The starting design was a 93-residue minibinder that laid two helices against strands and loops of its target, a DUF3108 domain-containing protein from Flavobacteriaceae.

Target sequence: MKLITTFLFLIFSAALYSQLDQLDGEYYLEMGNKETKLIEYTLTLHKNGTFYFHSYEHQIKGIPSKIHTYGKGRWSLKDKVVSFFTNKGQDFDERYTLDFYKTKARFITKHPRDKSGRIIKTRLKFFESEIFWIKGIELFKK

Starting binder sequence: GAEEIRAEIAELKQQRVALPAQFATQTPQFKSDLPEIKEQIAGEKSKKEKQKLIDLYKFDQGRFKRFLESTPVKMARILRDLPEARAALAAAQ

Helix 2 of the binder supplied most of the interface, setting L56 and F59 against a hydrophobic patch around target M31 and I39. Binder F30 and F67 met the target loop residue F132, while binder D33, D60, R63 and R77 formed salt bridges with target K37, E57 and E130. All structures and binding outcomes described here were computed, not measured. Each step was made from, and compared with, the best design so far, called the baseline.

Step 1 made the substitution L56Y, at a leucine that touched target M31, G32, K37 and I39. Predicted affinity was essentially unchanged, and the baseline stayed. The tyrosine met target M31, L38 and I39 while nearby contacts shifted, suggesting that the site could accommodate a larger side chain without benefiting from it.

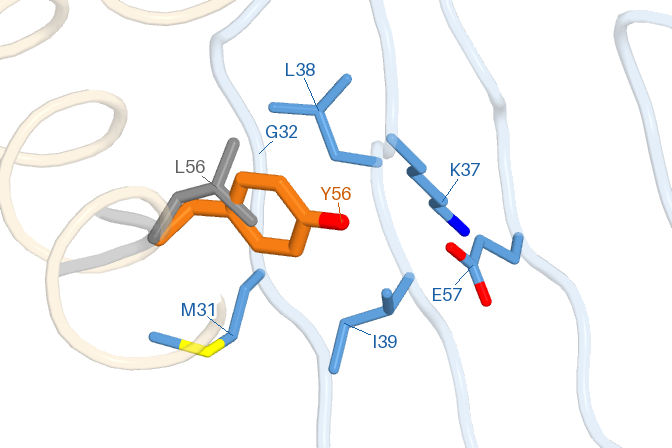
Binder L56Y among target M31, G32, K37, L38 and I39, with the old side chain in gray, the new one in orange and target residues in blue. Dashes in these pictures mark polar contacts in a single prediction; only those that persist from model to model count as bonds in the text.

In step 2, E11D+F59N altered a glutamate paired with target K88 and a phenylalanine lying against target L29, M31, I39, Y41 and I137. The modelled interaction got weaker, and the pair was dropped. D11 had no stable partner, and N59 retained only target M31. Lost hydrophobic packing was the likelier cause, although neither substitution was tested alone.

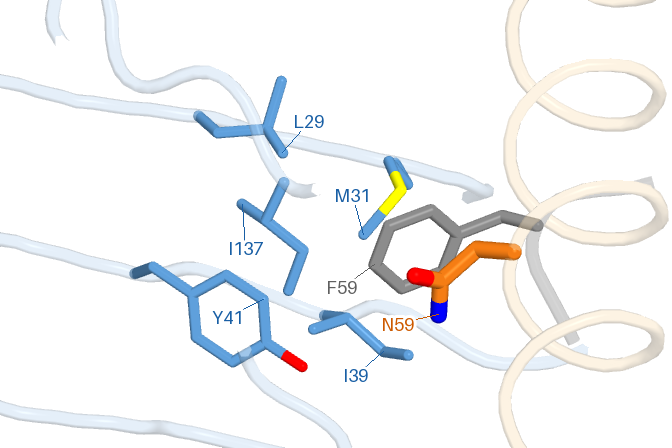
Binder F59N with target L29, M31, I39, Y41 and I137.

Step 3, E11R, reversed the charge facing target K88. Predicted affinity stayed about level, leaving the baseline in place. The arginine only grazed K88, so the original salt bridge probably contributed little.

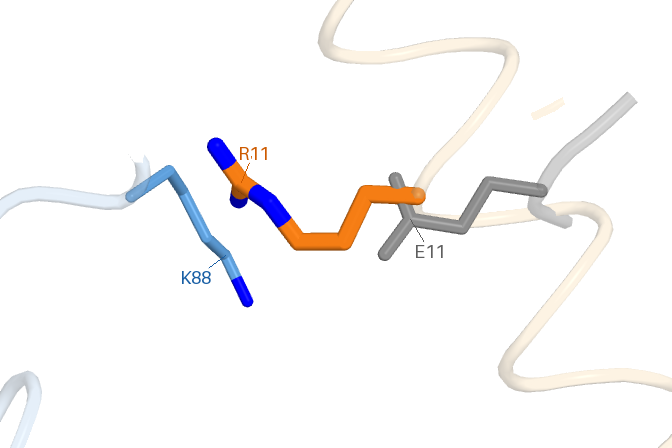
Binder E11R beside target K88.

Step 4 introduced E36D+R66A. E36 had rested against target K61, and R66 had hydrogen-bonded to the backbone of target F132 and K135. The variant was expected to bind about as well as the baseline and was not retained. D36 formed a salt bridge with K61 and A66 touched F132, which may have offset the lost hydrogen bonds.

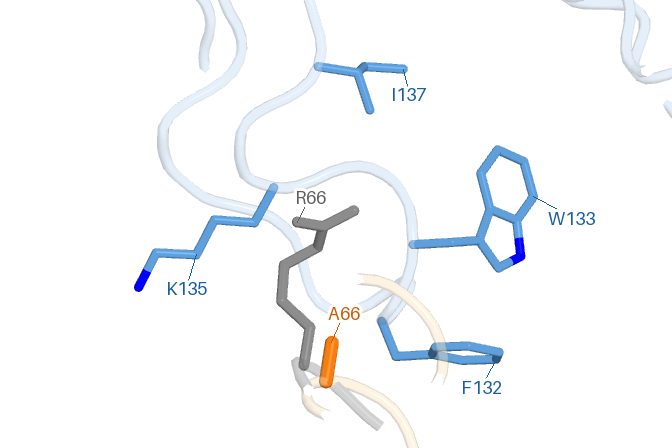
Binder R66A with target F132, W133, K135 and I137.

In step 5, L53H+D55M replaced a leucine touching target T36 and an aspartate in marginal contact with target M31. Predicted affinity decreased sharply, and both were discarded. The binder could not be placed reliably on the target, so no contacts were available to explain the loss.

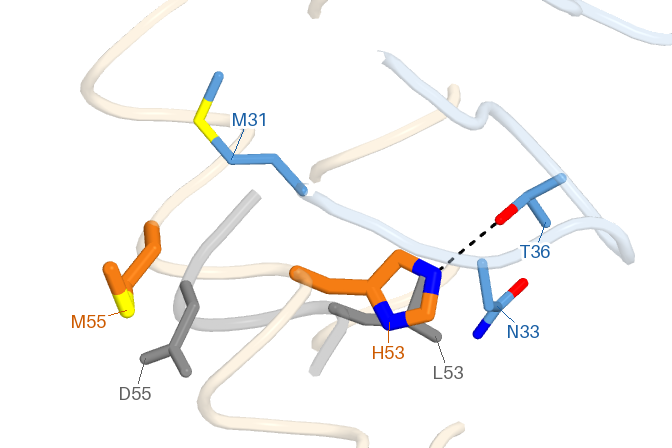
Binder L53H+D55M with target M31, N33 and T36.

Step 6 tested F67L, at a helix 2 residue that lay against target F132. The modelled interaction got much stronger, and this variant became the baseline. L67 kept the F132 contact, and binder Q22 now reached the same ring. The smaller leucine may have let F132 settle more closely between the two helices.

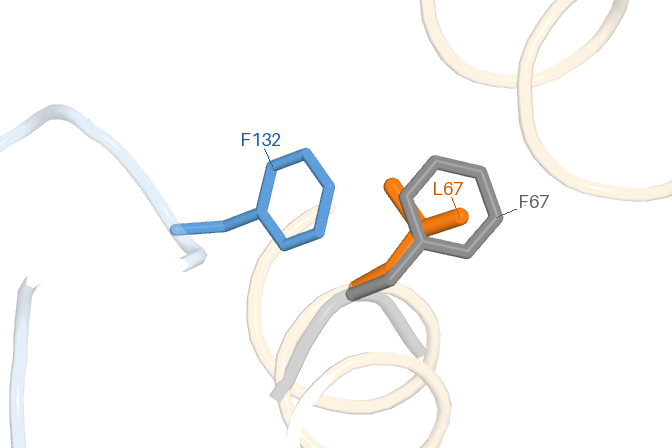
Binder F67L beside target F132.

Step 7, R66K+L67F, changed the arginine bonded to the backbone of target F132 and K135 and restored phenylalanine next to F132. Predicted affinity was lower, so the baseline held. K66 touched F132 but hydrogen-bonded only to K135, and binder Q22 lost its contact. Undoing the previous substitution plausibly accounted for the decline, though the lysine's share was not isolated.

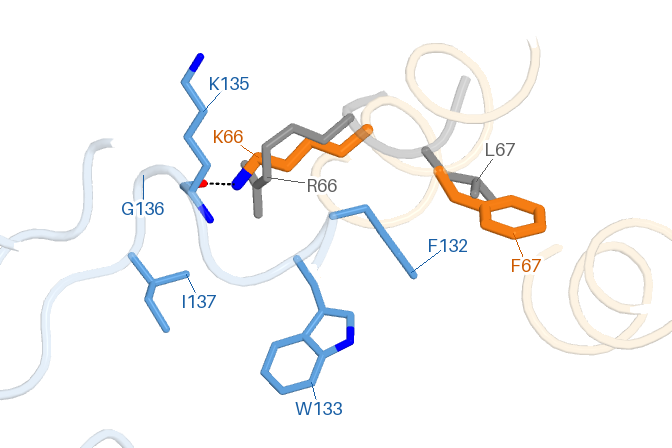
Binder R66K+L67F with target F132, W133, K135, G136 and I137.

In step 8, Q26K+R66N replaced a glutamine that brushed target F132, along with the same backbone-binding arginine. There was no clear change in predicted affinity, and the pair was not kept. Both new residues lay against F132, and N66 preserved the hydrogen bonds to target F132 and K135, suggesting that a neutral amide could serve there.

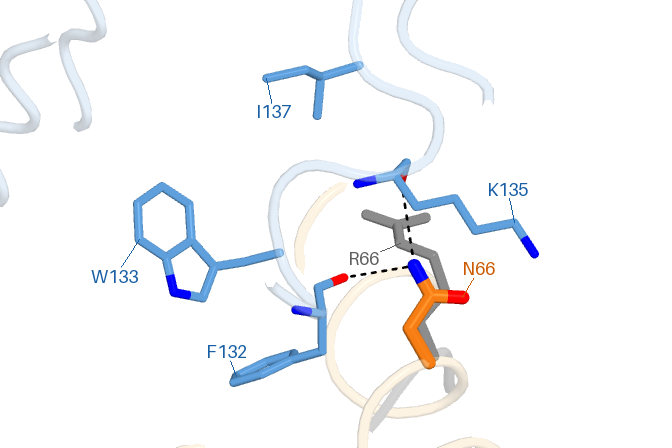
Binder R66N with target F132, W133, K135 and I137.

Step 9 applied L53Y+L56I to the leucine on target T36 and the leucine on target M31, G32, K37 and I39. The result was expected to be a much weaker binder and was rejected. The contacts did not explain this, since all persisted and Y53 added target N33. A bulky ring at position 53 or a β-branched residue within the helix at 56 may have fitted poorly.

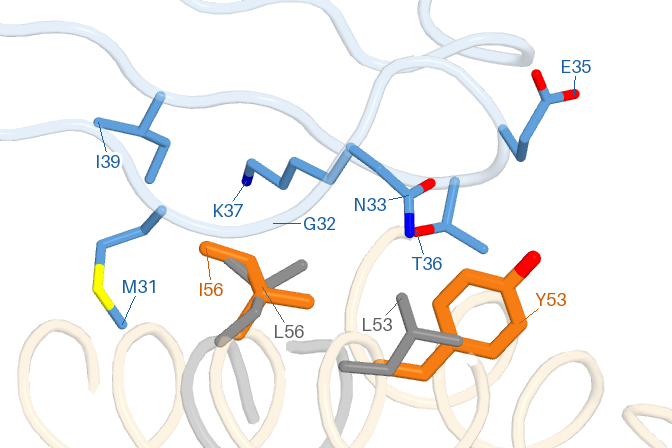
Binder L53Y+L56I with target M31, G32, N33, T36, K37 and I39.

In step 10, I37D+D60I changed an isoleucine at the fringe of target T36 and K37 and an aspartate paired with K37. The modelled interaction was about as strong as before, and the baseline remained. Binder D37 took over the salt bridge and I60 met target K37 and I39, while binder D33 and E36 lost their salt bridges. Gains and losses apparently cancelled.

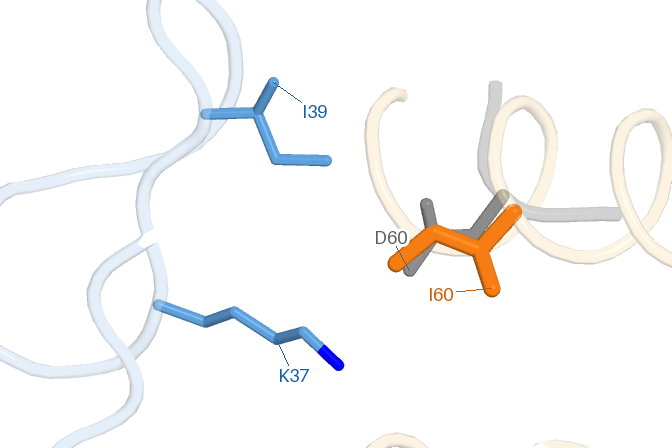
Binder D60I with target K37 and I39.

Step 11 combined E36W+R66N, replacing the glutamate paired with target K61 and the arginine bonded to the backbone of target F132 and K135. Predicted affinity increased, and both substitutions entered the baseline. W36 spread across target T36, Q59, I60 and K61, while N66 kept the backbone bonds. Because R66N had been part of a neutral pair in step 8, the broad indole surface was the more likely source of the gain.

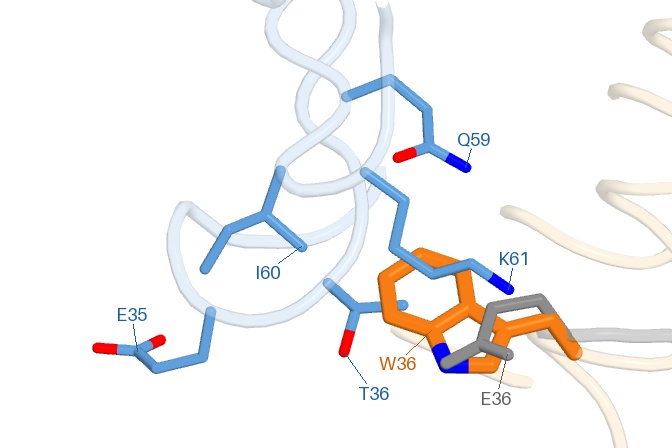
Binder E36W with target E35, T36, Q59, I60 and K61.

Step 12, W36Y+K74Q, exchanged that tryptophan and a lysine hydrogen-bonded to the backbone of target E130. Predicted affinity was similar, and neither was carried forward. Y36 covered target T36, I60 and K61, though not Q59, and Q74 kept the hydrogen bond. Another aromatic ring thus seemed adequate at position 36.

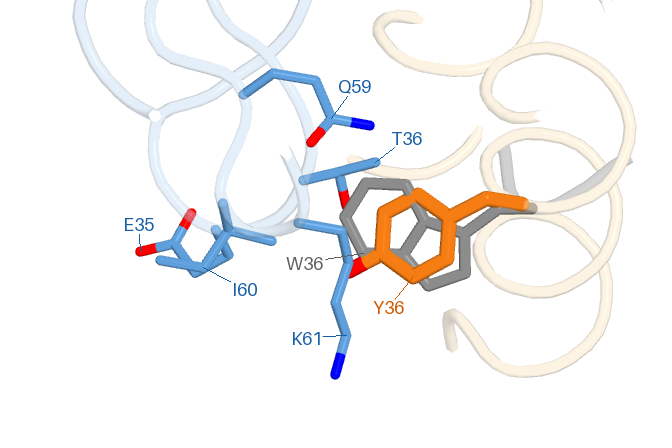
Binder W36Y with target E35, T36, Q59, I60 and K61.

In step 13, D60E+N66Y lengthened the acid paired with target K37 and replaced the amide bonded to target F132 and K135. This pair lowered predicted affinity and was set aside. E60 kept the salt bridge, whereas Y66 touched F132 and K135 without hydrogen bonds. Binder F59 also lost target L29, and binder R63 lost a hydrogen bond to target Y41. Since alanine at 66 had been tolerated in step 4, added bulk at either site was a likelier cause than the missing backbone bonds alone.

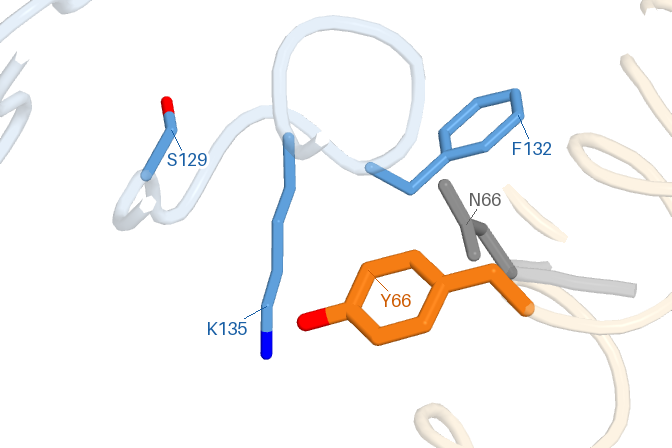
Binder N66Y with target S129, F132 and K135.

Step 14 made W36S+R77K, at the ring covering target T36, Q59, I60 and K61 and the arginine paired with target E130. The modelled interaction got weaker, and the baseline was kept. Neither new residue held a lasting contact, although binder K74 formed a salt bridge with E130. Either loss could have contributed.

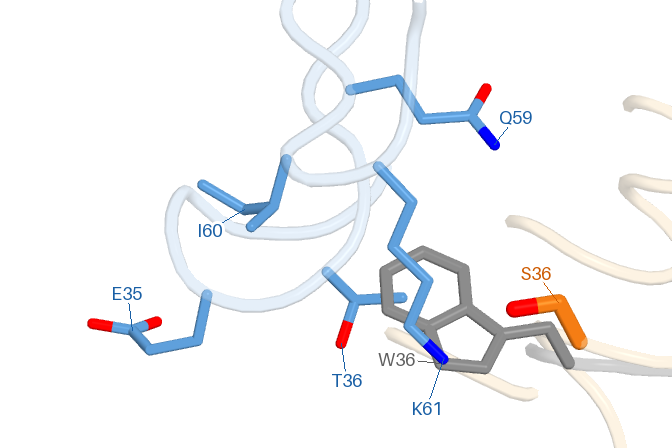
Binder W36S with target E35, T36, Q59, I60 and K61.

In step 15, E11A+L56V removed the acid facing target K88 and shortened the leucine on target M31, G32, K37 and I39. The variant was expected to be a weaker binder and was dropped. A11 had no steady partner, V56 no longer reached target K37, and binder F59 and N66 lost their links to target L29 and K135, respectively. Given the tolerance of E11R, poorer packing by valine seemed the better explanation.

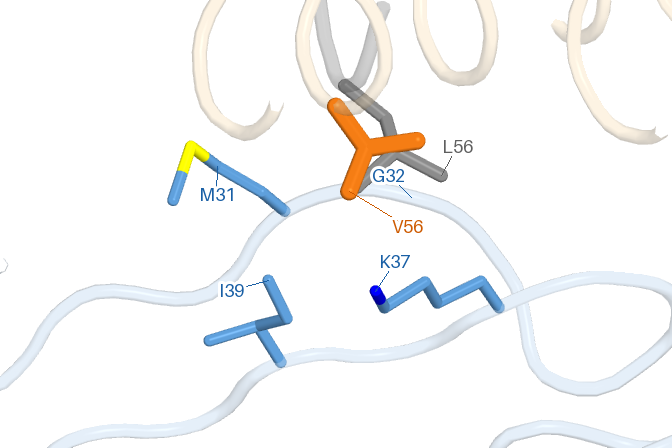
Binder L56V with target M31, G32, K37 and I39.

Step 16 introduced E11D+K74V. E11 had paired with target K88 near the like-charged target D99, and K74 had lain against target E130 and bonded to its backbone. Predicted affinity was higher, and the pair joined the baseline. Unlike in step 2, D11 kept the salt bridge and also pressed against K88. V74 touched E130 without a hydrogen bond, and binder R77 gained contact with target Y101 while approaching target K102. Closer packing may have helped, but the credit could not be divided.

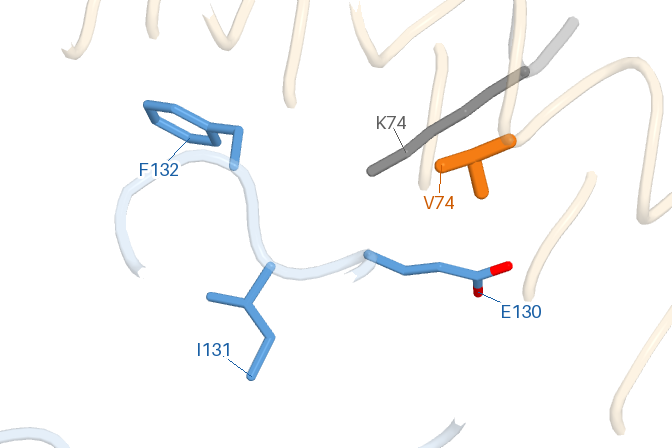
Binder K74V with target E130, I131 and F132.

Step 17, D33S, replaced an aspartate that paired with target K37 and hydrogen-bonded to target Q59. Predicted affinity hardly moved, so D33 stayed. The serine only skimmed both residues, and binder D60 may have sufficed as a partner for K37.

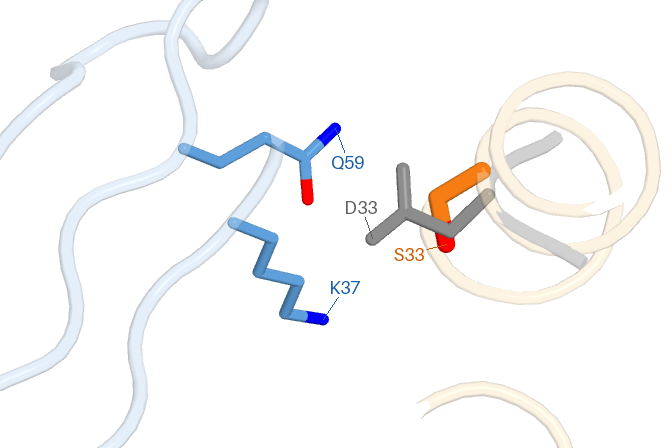
Binder D33S with target K37 and Q59.

In step 18, E49N changed a glutamate that hydrogen-bonded to target N33 close to target E35. The modelled interaction was comparable in strength, and E49 was retained. N49 made only slight contact with N33, so relief of charge repulsion may have balanced the lost bond.

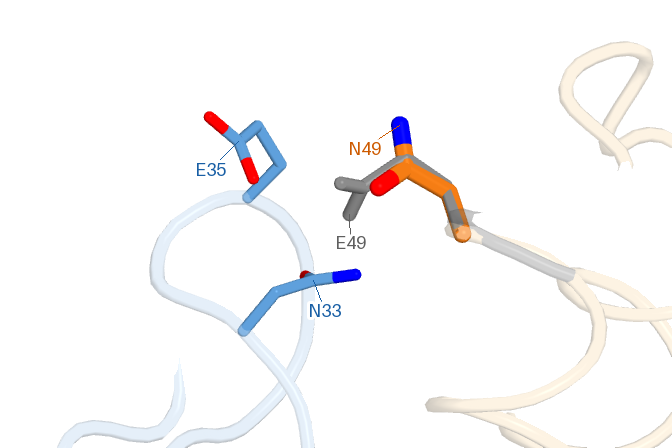
Binder E49N with target N33 and E35.

The best design was the baseline from step 16, carrying E11D+E36W+R66N+F67L+K74V. It had a confidently predicted interface and was expected to be a much stronger binder than the start.

Final binder sequence: GAEEIRAEIADLKQQRVALPAQFATQTPQFKSDLPWIKEQIAGEKSKKEKQKLIDLYKFDQGRFKNLLESTPVVMARILRDLPEARAALAAAQ

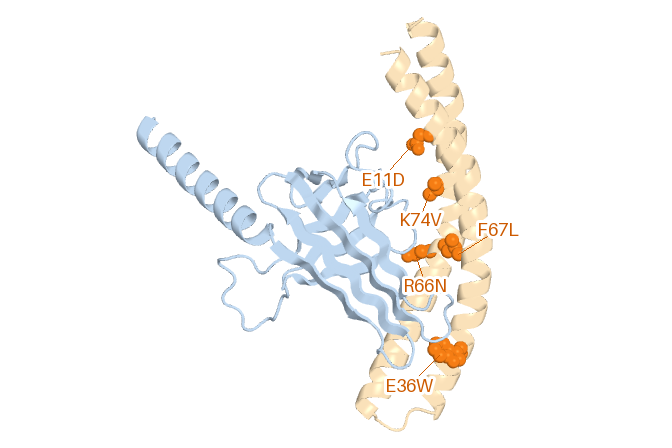
The final complex, with the target in pale blue, the binder in pale orange and side chains that differ from the start as orange spheres.

Overall, the predictions favored a hydrophobic core of binder L56 and F59 on the target strands around M31 and I39, with L53 against target T36. At target F132 they favored leucine over phenylalanine in binder position 67, the only gain traced to a single substitution. They also favored an aromatic ring at binder position 36, covering target T36, I60 and K61. Asparagine or arginine at binder position 66 could bond to the target backbone, and binder D11 and V74 were favored as a pair. The best design kept acidic partners for target K37 and arginines facing target E57 and E130, although the polar contacts of binder positions 11, 33 and 49 were individually dispensable. The binder changes to avoid, each seen only alongside a second substitution, were small polar residues at 36 or 59, rings at 53, β-branched residues at 56, added bulk at 60 and 66 together, and lysine in place of R77.